User: The target is an F420-dependent NADP oxidoreductase from Actinomyces, possibly just one domain of it: MSGVERAANTPVRRAAVIGSGAWGTTFASLLAQAGTPTTIWARRREVADEINAGTNERYVPGHRLPSGLEATTDLTGAVKGAGVVVVAVPSQEAEGGPGTRPKHAG

The starting binder is a nanobody: QVQLQESGGGLVQPGGSLRLSCAASGTTFNLLLMGWYRQAPGKERELVASIFGGTSTKYAESVEGRFTISRDNVKNTLYLQMNSLKPEDTAMYYCRDIIFDSWGQGTQVTVSS

Co-folded model of the target and the binder:
């Protein structure tokens, strides 16, 4: 029997968000603001470090990210023990292709 | 795809107030990362205010303390309350959904005696 005292509280599972663009950062922030500890997976170390420092200027310029977020480049570590995993990368990034999304249709 | 429609612009005297509205339809992300931009004749489009998440807001220095960005998720509408308007605020004002990089058509604000 685990010694963890879980009987008195509903466990809040950690969430993993796979992708650090505008979609992923915004969704992870929503989860964190709702009280779910959330880990963002980012492909590049400098992006993960920026998110851990509280910003993501490329995709969420000018705003502080809420507490309850952390970021890692370790995909396996991000998803291990997560109660929910959200995939927030374009298919191009997931397959290693160009990750650039169209900014303007017309 | 997000569609955005601004309204509420008009002619107002210096010191007056206006409230701009941006009605959003289509696939939105609950207006969680939105901005108001403006473009005066001969100038580049500039950020006026943005909202992120629950309560995080950012304002251009020139409007801080006078403008307030807000949203109503029931009406799916973003607002910009503009108080103490100055002639320098004259511009076409645009709403943007930053996640989808979608823009409205704009609403003109003119501050003149």
């Amino acid at each position: 029997m685990s010694g963890v005292e879980r009987a008195a509280n509903t466990p809040v599972r950690r969430a993993a968000v796979i992708g650090s663009g505008a979609w992923g950062t915004t969704f992870a922030s929503l989860l964190a603001q709702a009280g779910t500890p959330t880990t963002i997976w980012a492909r590049r170390r400098e992006v993960a470090d920026e998110i851990n420092a509280g910003t993501n200027e490329r995709y969420v310029p000018g705003h502080r990210l809420p507490s309850g977020l952390e970021a890692t480049t370790d995909l396996t570590g991000a998803v291990k023990g997560a109660g929910v995993v959200v995939v927030a990368v374009p298919s191009q990034e997931a397959e290693g292709g160009p990750g650039t999304r169209p900014k303007h249709a017309g | 795809q997000v569609q955005l429609q601004e309204s509420g612009g008009g002619l107002v005297q210096p010191g007056g107030s206006l409230r701009l509205s941006c009605a959003a339809s289509g696939t939105t992300f609950n207006l969680l990362l939105m901005g108001w931009y403006r473009q005066a004749p001969g100038k580049e489009r500039e950020l006026v205010a943005s909202i992120f998440g629950g309560t995080s807001t950012k304002y251009a220095e020139s409007v801080e303390g006078r403008f307030t960005i807000s949203r109503d998720n029931v009406k799916n509408t973003l607002y910009l309350q503009m108080n103490s308007l100055k002639p320098e605020d004259t511009a076409m004002y645009y709403c943007r959904d930053i996640i989808f990089d979608s823009w409205g058509q704009g609403t003109q604000v003119t501050v003149s005696s």

Where do they meet?

Advisor: The site has a helical part, target A22, W23, T26, F27, S29, L30 and Q33, and a loop, target Y59 to P66. The binder's CDR1 and CDR3 lie mainly against the helix, while CDR2 reaches the loop and hydrogen-bonds to H63. Numbering is sequential along each chain, not an antibody scheme. All structures and binding effects here are computed predictions, and none is measured.

User: What does S50L do to the binder's CDR2?

Advisor: The modelled interface deteriorates sharply. S50 hydrogen-bonds to target H63, whereas the leucine mutant cannot be placed reliably on the target. Leucine has no hydroxyl to make that bond and may also be too bulky here.

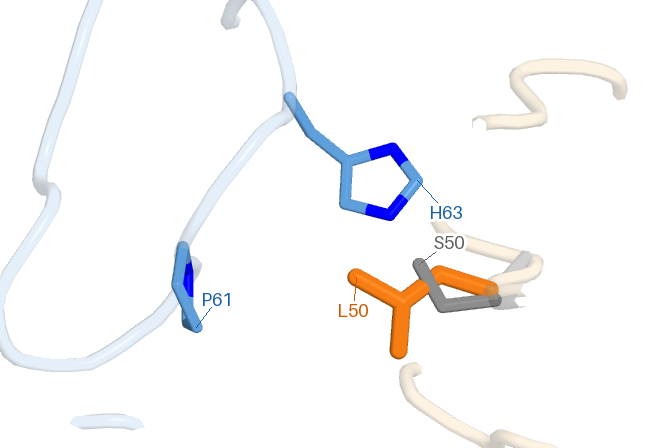
S50L laid onto the earlier pose near target P61 and H63, with the old side chain gray, the new one orange and target residues blue. Throughout, dashed lines are the polar contacts of just the one model drawn; the discussion ignores those that don't recur across predictions.

User: And L32F, in CDR1?

Advisor: It makes little difference. Leucine rests against target T26 and L30, and phenylalanine keeps only L30, so the larger ring brings no apparent benefit. The starting design remains the running best.

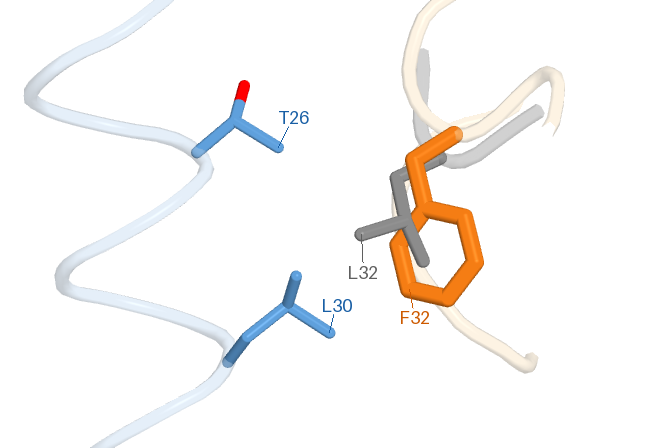
L32F beside target T26 and L30.

User: What about G54E in CDR2?

Advisor: The modelled interface improves greatly, and this mutant becomes the running best. Glycine only grazes target Q33 and glutamate has no lasting partner, so its own contacts don't explain the gain.

The pose shifts toward the target loop: binder F52 gains P66, I98 gains P61 and I99 gains Y59. Meanwhile binder F29 and F52 leave target T26, and I99 leaves W23. Replacing a flexible glycine may alter the shape CDR2 prefers.

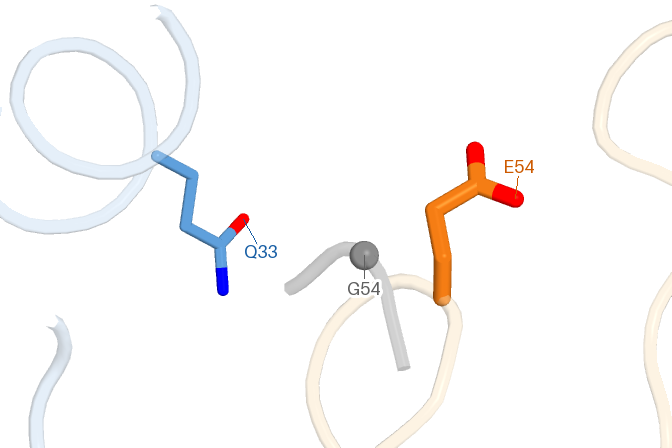
G54E near target Q33.

User: With E54 in place, how does F100L in CDR3 fare?

Advisor: There is a large deterioration in the modelled interface. F100 touches target A22 and W23, while leucine reaches only W23. Binder F52 gains target R64, but that doesn't compensate. A flat aromatic ring probably covers the tryptophan and its neighbor better than a branched chain does.

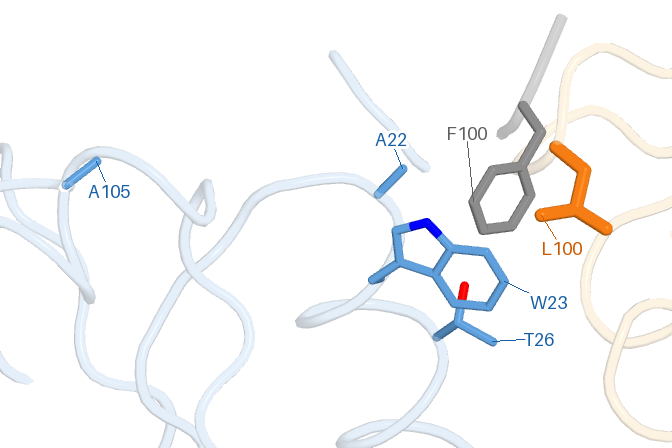
F100L with target A22, W23, T26 and A105.

User: What happens with G53L in CDR2?

Advisor: The modelled interface improves, making this the running best. Glycine hardly reaches target Q33, but leucine settles against S29, L30 and Q33, plausibly burying helix surface that was left uncovered.

The pose moves back toward the helix. Binder F52 regains target T26, and I99 meets W23 and T26, while the loop contacts that came with G54E disappear.

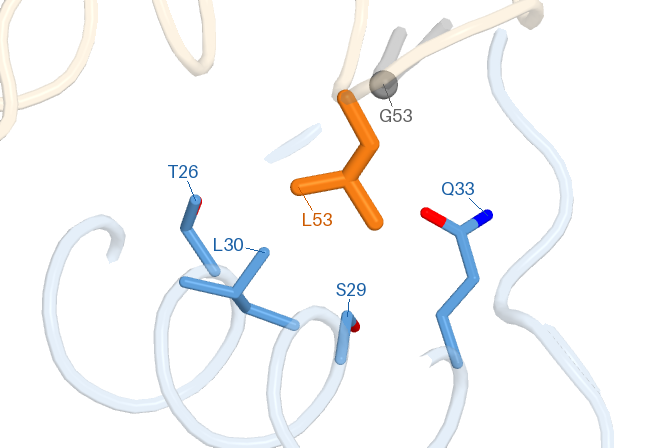
G53L with target T26, S29, L30 and Q33.

User: Now carrying L53 and E54, what about F52W with S56R, both in CDR2?

Advisor: Together they make the modelled interface deteriorate severely. Tryptophan keeps phenylalanine's contacts with target T26, S29, V60, H63 and L65, adding P66 and a hydrogen bond to T26. Position 56 trades its hydrogen bond to target H63 for one to Q33, and binder L53 loses target S29 and Q33. The two larger side chains may displace L53, though neither can be blamed alone.

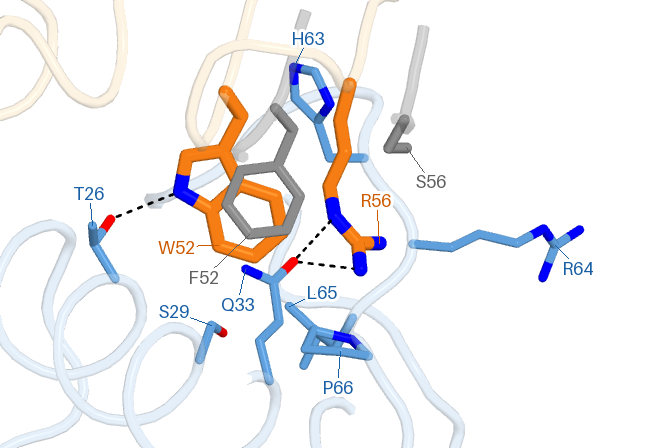
F52W and S56R with target T26, S29, Q33 and H63 to P66.

User: And L53M with S56N?

Advisor: The modelled interface deteriorates with this pair. Methionine touches the same target S29, L30 and Q33 as leucine. Asparagine keeps the H63 hydrogen bond, lies against that residue and also bonds to the R64 backbone. Binder F29 and L32 gain helix contacts, while F52 loses target S29. These mostly added contacts don't account for the decline, and the two changes can't be separated.

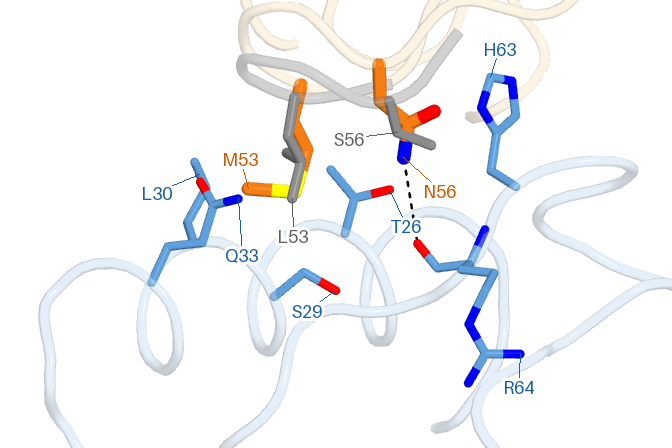
L53M and S56N with target T26, S29, L30, Q33, H63 and R64.

User: What does E54N do?

Advisor: The modelled interface holds about level, so E54 stays. Both side chains merely brush target Q33, and the result suggests that a negative charge isn't required here.

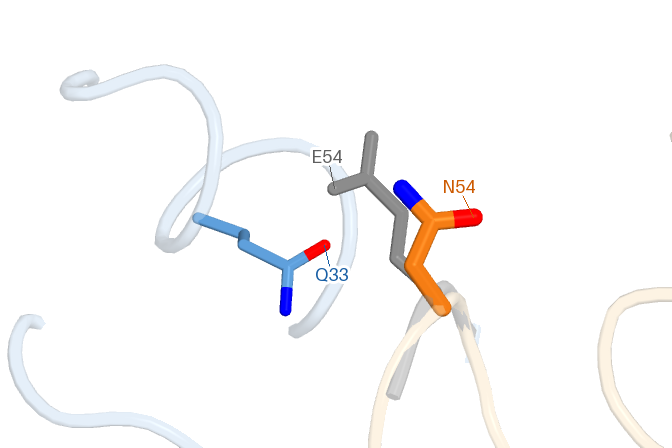
E54N near target Q33.

User: How about L53Y?

Advisor: The modelled interface deteriorates heavily. Tyrosine hydrogen-bonds to target Q33 and touches Q33 and P66, but gives up leucine's contacts with S29 and L30. The ring seems to fit the helix poorly, and a polar bond appears to be no substitute for that close packing.

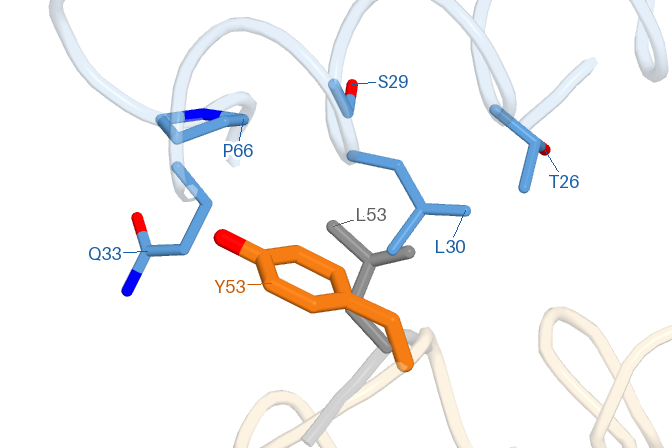
L53Y with target T26, S29, L30, Q33 and P66.

User: What if binder position 50 takes aspartate, S50D?

Advisor: That causes the modelled interface to deteriorate. Aspartate retains serine's hydrogen bond to target H63, and both it and binder K58 now press against the histidine. The contacts show no loss, but partly burying a charge could be costly. Together with S50L, this suggests a preference for a small, neutral, polar side chain.

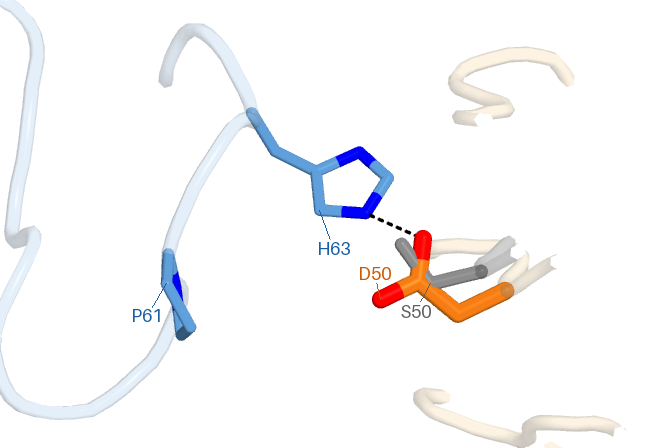
S50D with target P61 and H63.

User: And its neighbor, I51S?

Advisor: The modelled interface is essentially unchanged, and I51 is kept. Either residue only skims target H63. Binder T55 gains a hydrogen bond to target Q33, without an evident benefit.

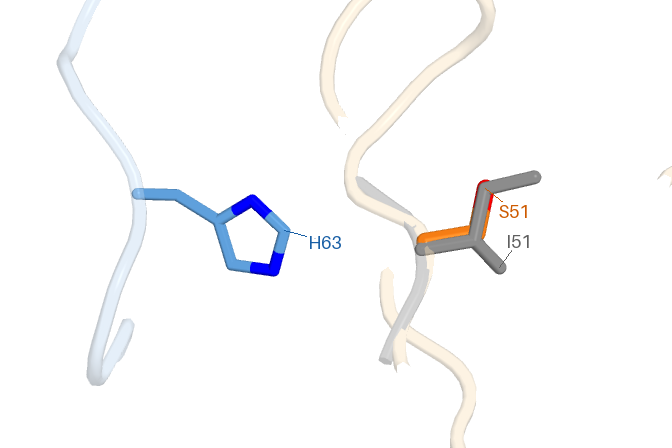
I51S near target H63.

User: What comes of F29W in CDR1?

Advisor: Neither gain nor loss stands out. In the running best, binder F29 makes only glancing contact with target W23, and tryptophan finds no consistent partner. So loose a position probably has little to lose.

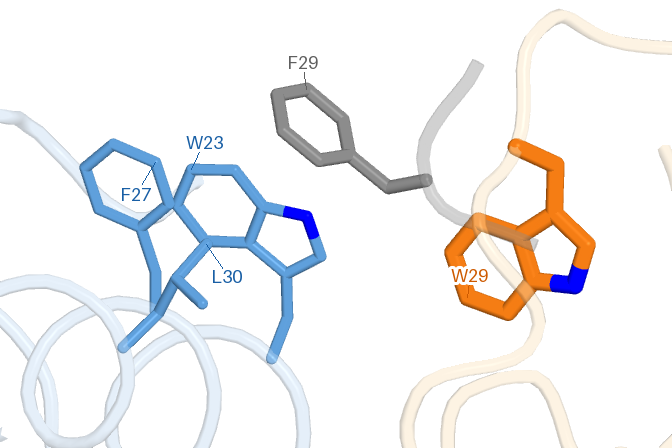
F29W with target W23, F27 and L30.

User: What about E54D?

Advisor: Here the modelled interface deteriorates. Glutamate's faint contact with target Q33 is gone, which hardly explains the result. Asparagine is tolerated at a similar length, so shortening alone is an unlikely cause. A charge held closer to the backbone may suit CDR2 less well.

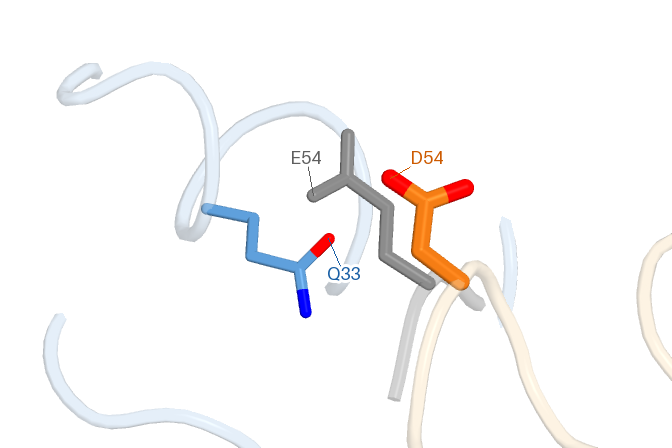
E54D near target Q33.

User: How does L33R in the binder's CDR1 fare?

Advisor: The deterioration of the modelled interface is severe. Leucine sits against target V60, whereas the arginine mutant has no dependable predicted placement. A long, charged side chain probably can't be accommodated between the target's helix and loop.

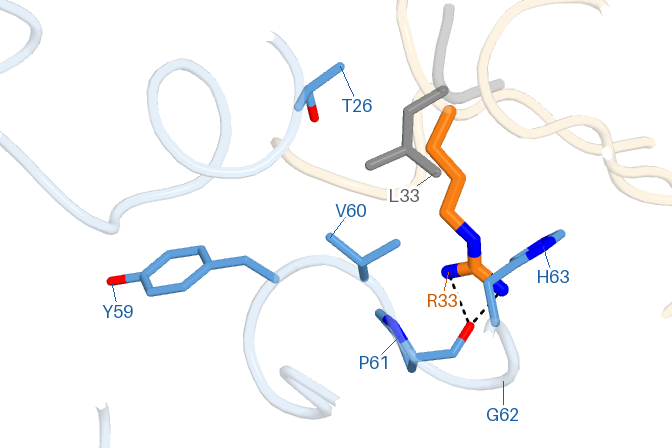
L33R with target T26 and Y59 to H63.

User: And F52L?

Advisor: The modelled interface deteriorates steeply. Leucine keeps target T26, V60 and H63 but loses S29 and L65, and a new hydrogen bond from the binder's S56 backbone to H63 doesn't make up for it. Phenylalanine's ring seems to have the breadth needed to join helix and loop fully.

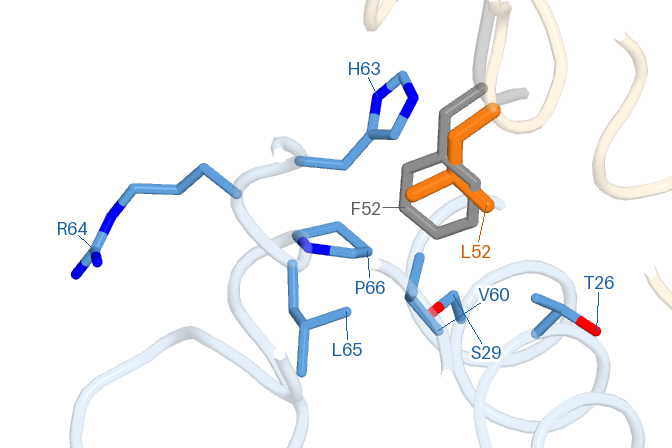
F52L with target T26, S29, V60 and H63 to P66.

User: What about L33N in CDR1 together with I99M in CDR3?

Advisor: With both, the modelled interface improves, and this mutant is the new running best. Binder position 33 gives up target V60, instead touching T26 and hydrogen-bonding to both T26 and the Y59 backbone. At position 99, methionine keeps target W23 and T26, swaps A22 for F27, and forms a hydrogen bond between its own backbone and that of W23. Binder L32 also gains target L30.

The short amide plausibly links helix and loop, while flexible methionine follows the aromatic surface. Neither change appears alone, so the credit belongs to the pair.

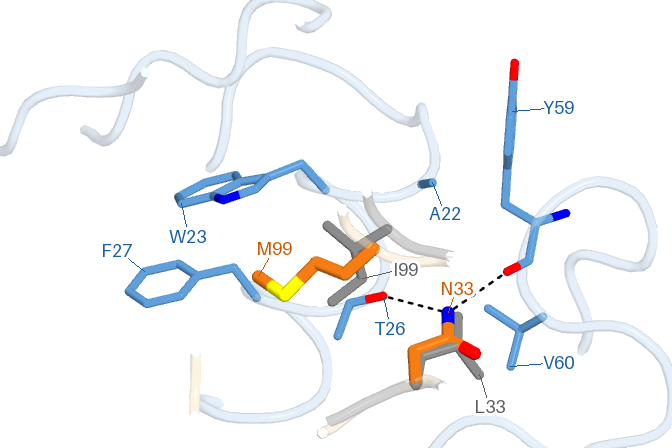
L33N and I99M, with the old binder laid onto the new pose, beside target A22, W23, T26, F27, Y59 and V60.

User: On that background, what does S56P do?

Advisor: It leaves the modelled interface much as it is, so S56 stays. Proline loses serine's hydrogen bond to target H63 and scarcely contacts it. Binder T55 now bonds to H63 instead, which may offset the loss.

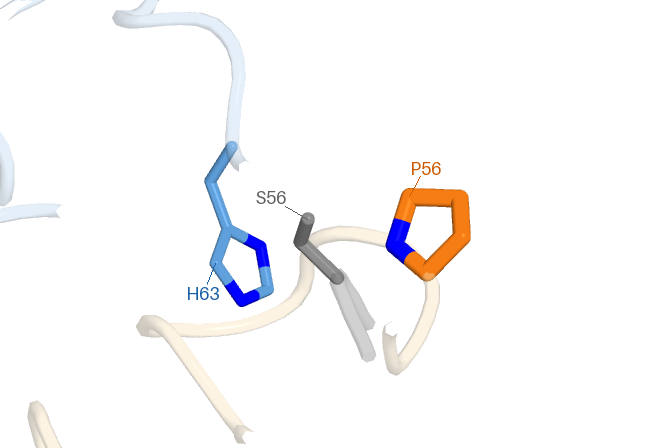
S56P near target H63.

User: Which design is best overall?

Advisor: The one carrying L33N, G53L, G54E and I99M: QVQLQESGGGLVQPGGSLRLSCAASGTTFNLLNMGWYRQAPGKERELVASIFLETSTKYAESVEGRFTISRDNVKNTLYLQMNSLKPEDTAMYYCRDIMFDSWGQGTQVTVSS

Its modelled interface is greatly improved over the start and is predicted with confidence.

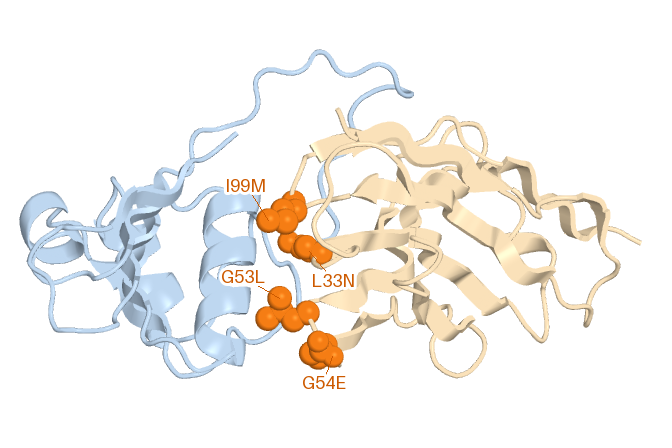
The whole final complex, with the target pale blue, the binder pale orange and side chains that differ from the start as orange spheres.

User: So what does this target want from a binder?

Advisor: The predictions favor a binder that holds helix and loop together. At the center, they favor phenylalanine at binder position 52, spanning target T26, S29, V60, H63 and L65. Along the helix, they favor leucine at 53 against S29, L30 and Q33, and phenylalanine at 100 against W23. They also favor the pairing of asparagine at 33, bonding to T26 and the Y59 backbone, with methionine at 99 over W23, T26 and F27.

Target H63 is best served by a small neutral partner, serine at binder position 50, while the bond from 56 appears replaceable. Position 54 does well with glutamate or asparagine despite little direct contact. Binder positions 29, 32 and 51 tolerate the single change tried at each.

The predictions argue against leucine or aspartate at 50, arginine at 33, leucine at 52 or 100, tyrosine at 53, and glycine or aspartate at 54. They also disfavor the pairs F52W with S56R and L53M with S56N. Extra contacts alone don't reliably improve the modelled interface, and side chains that fit the helix and loop closely seem to matter more.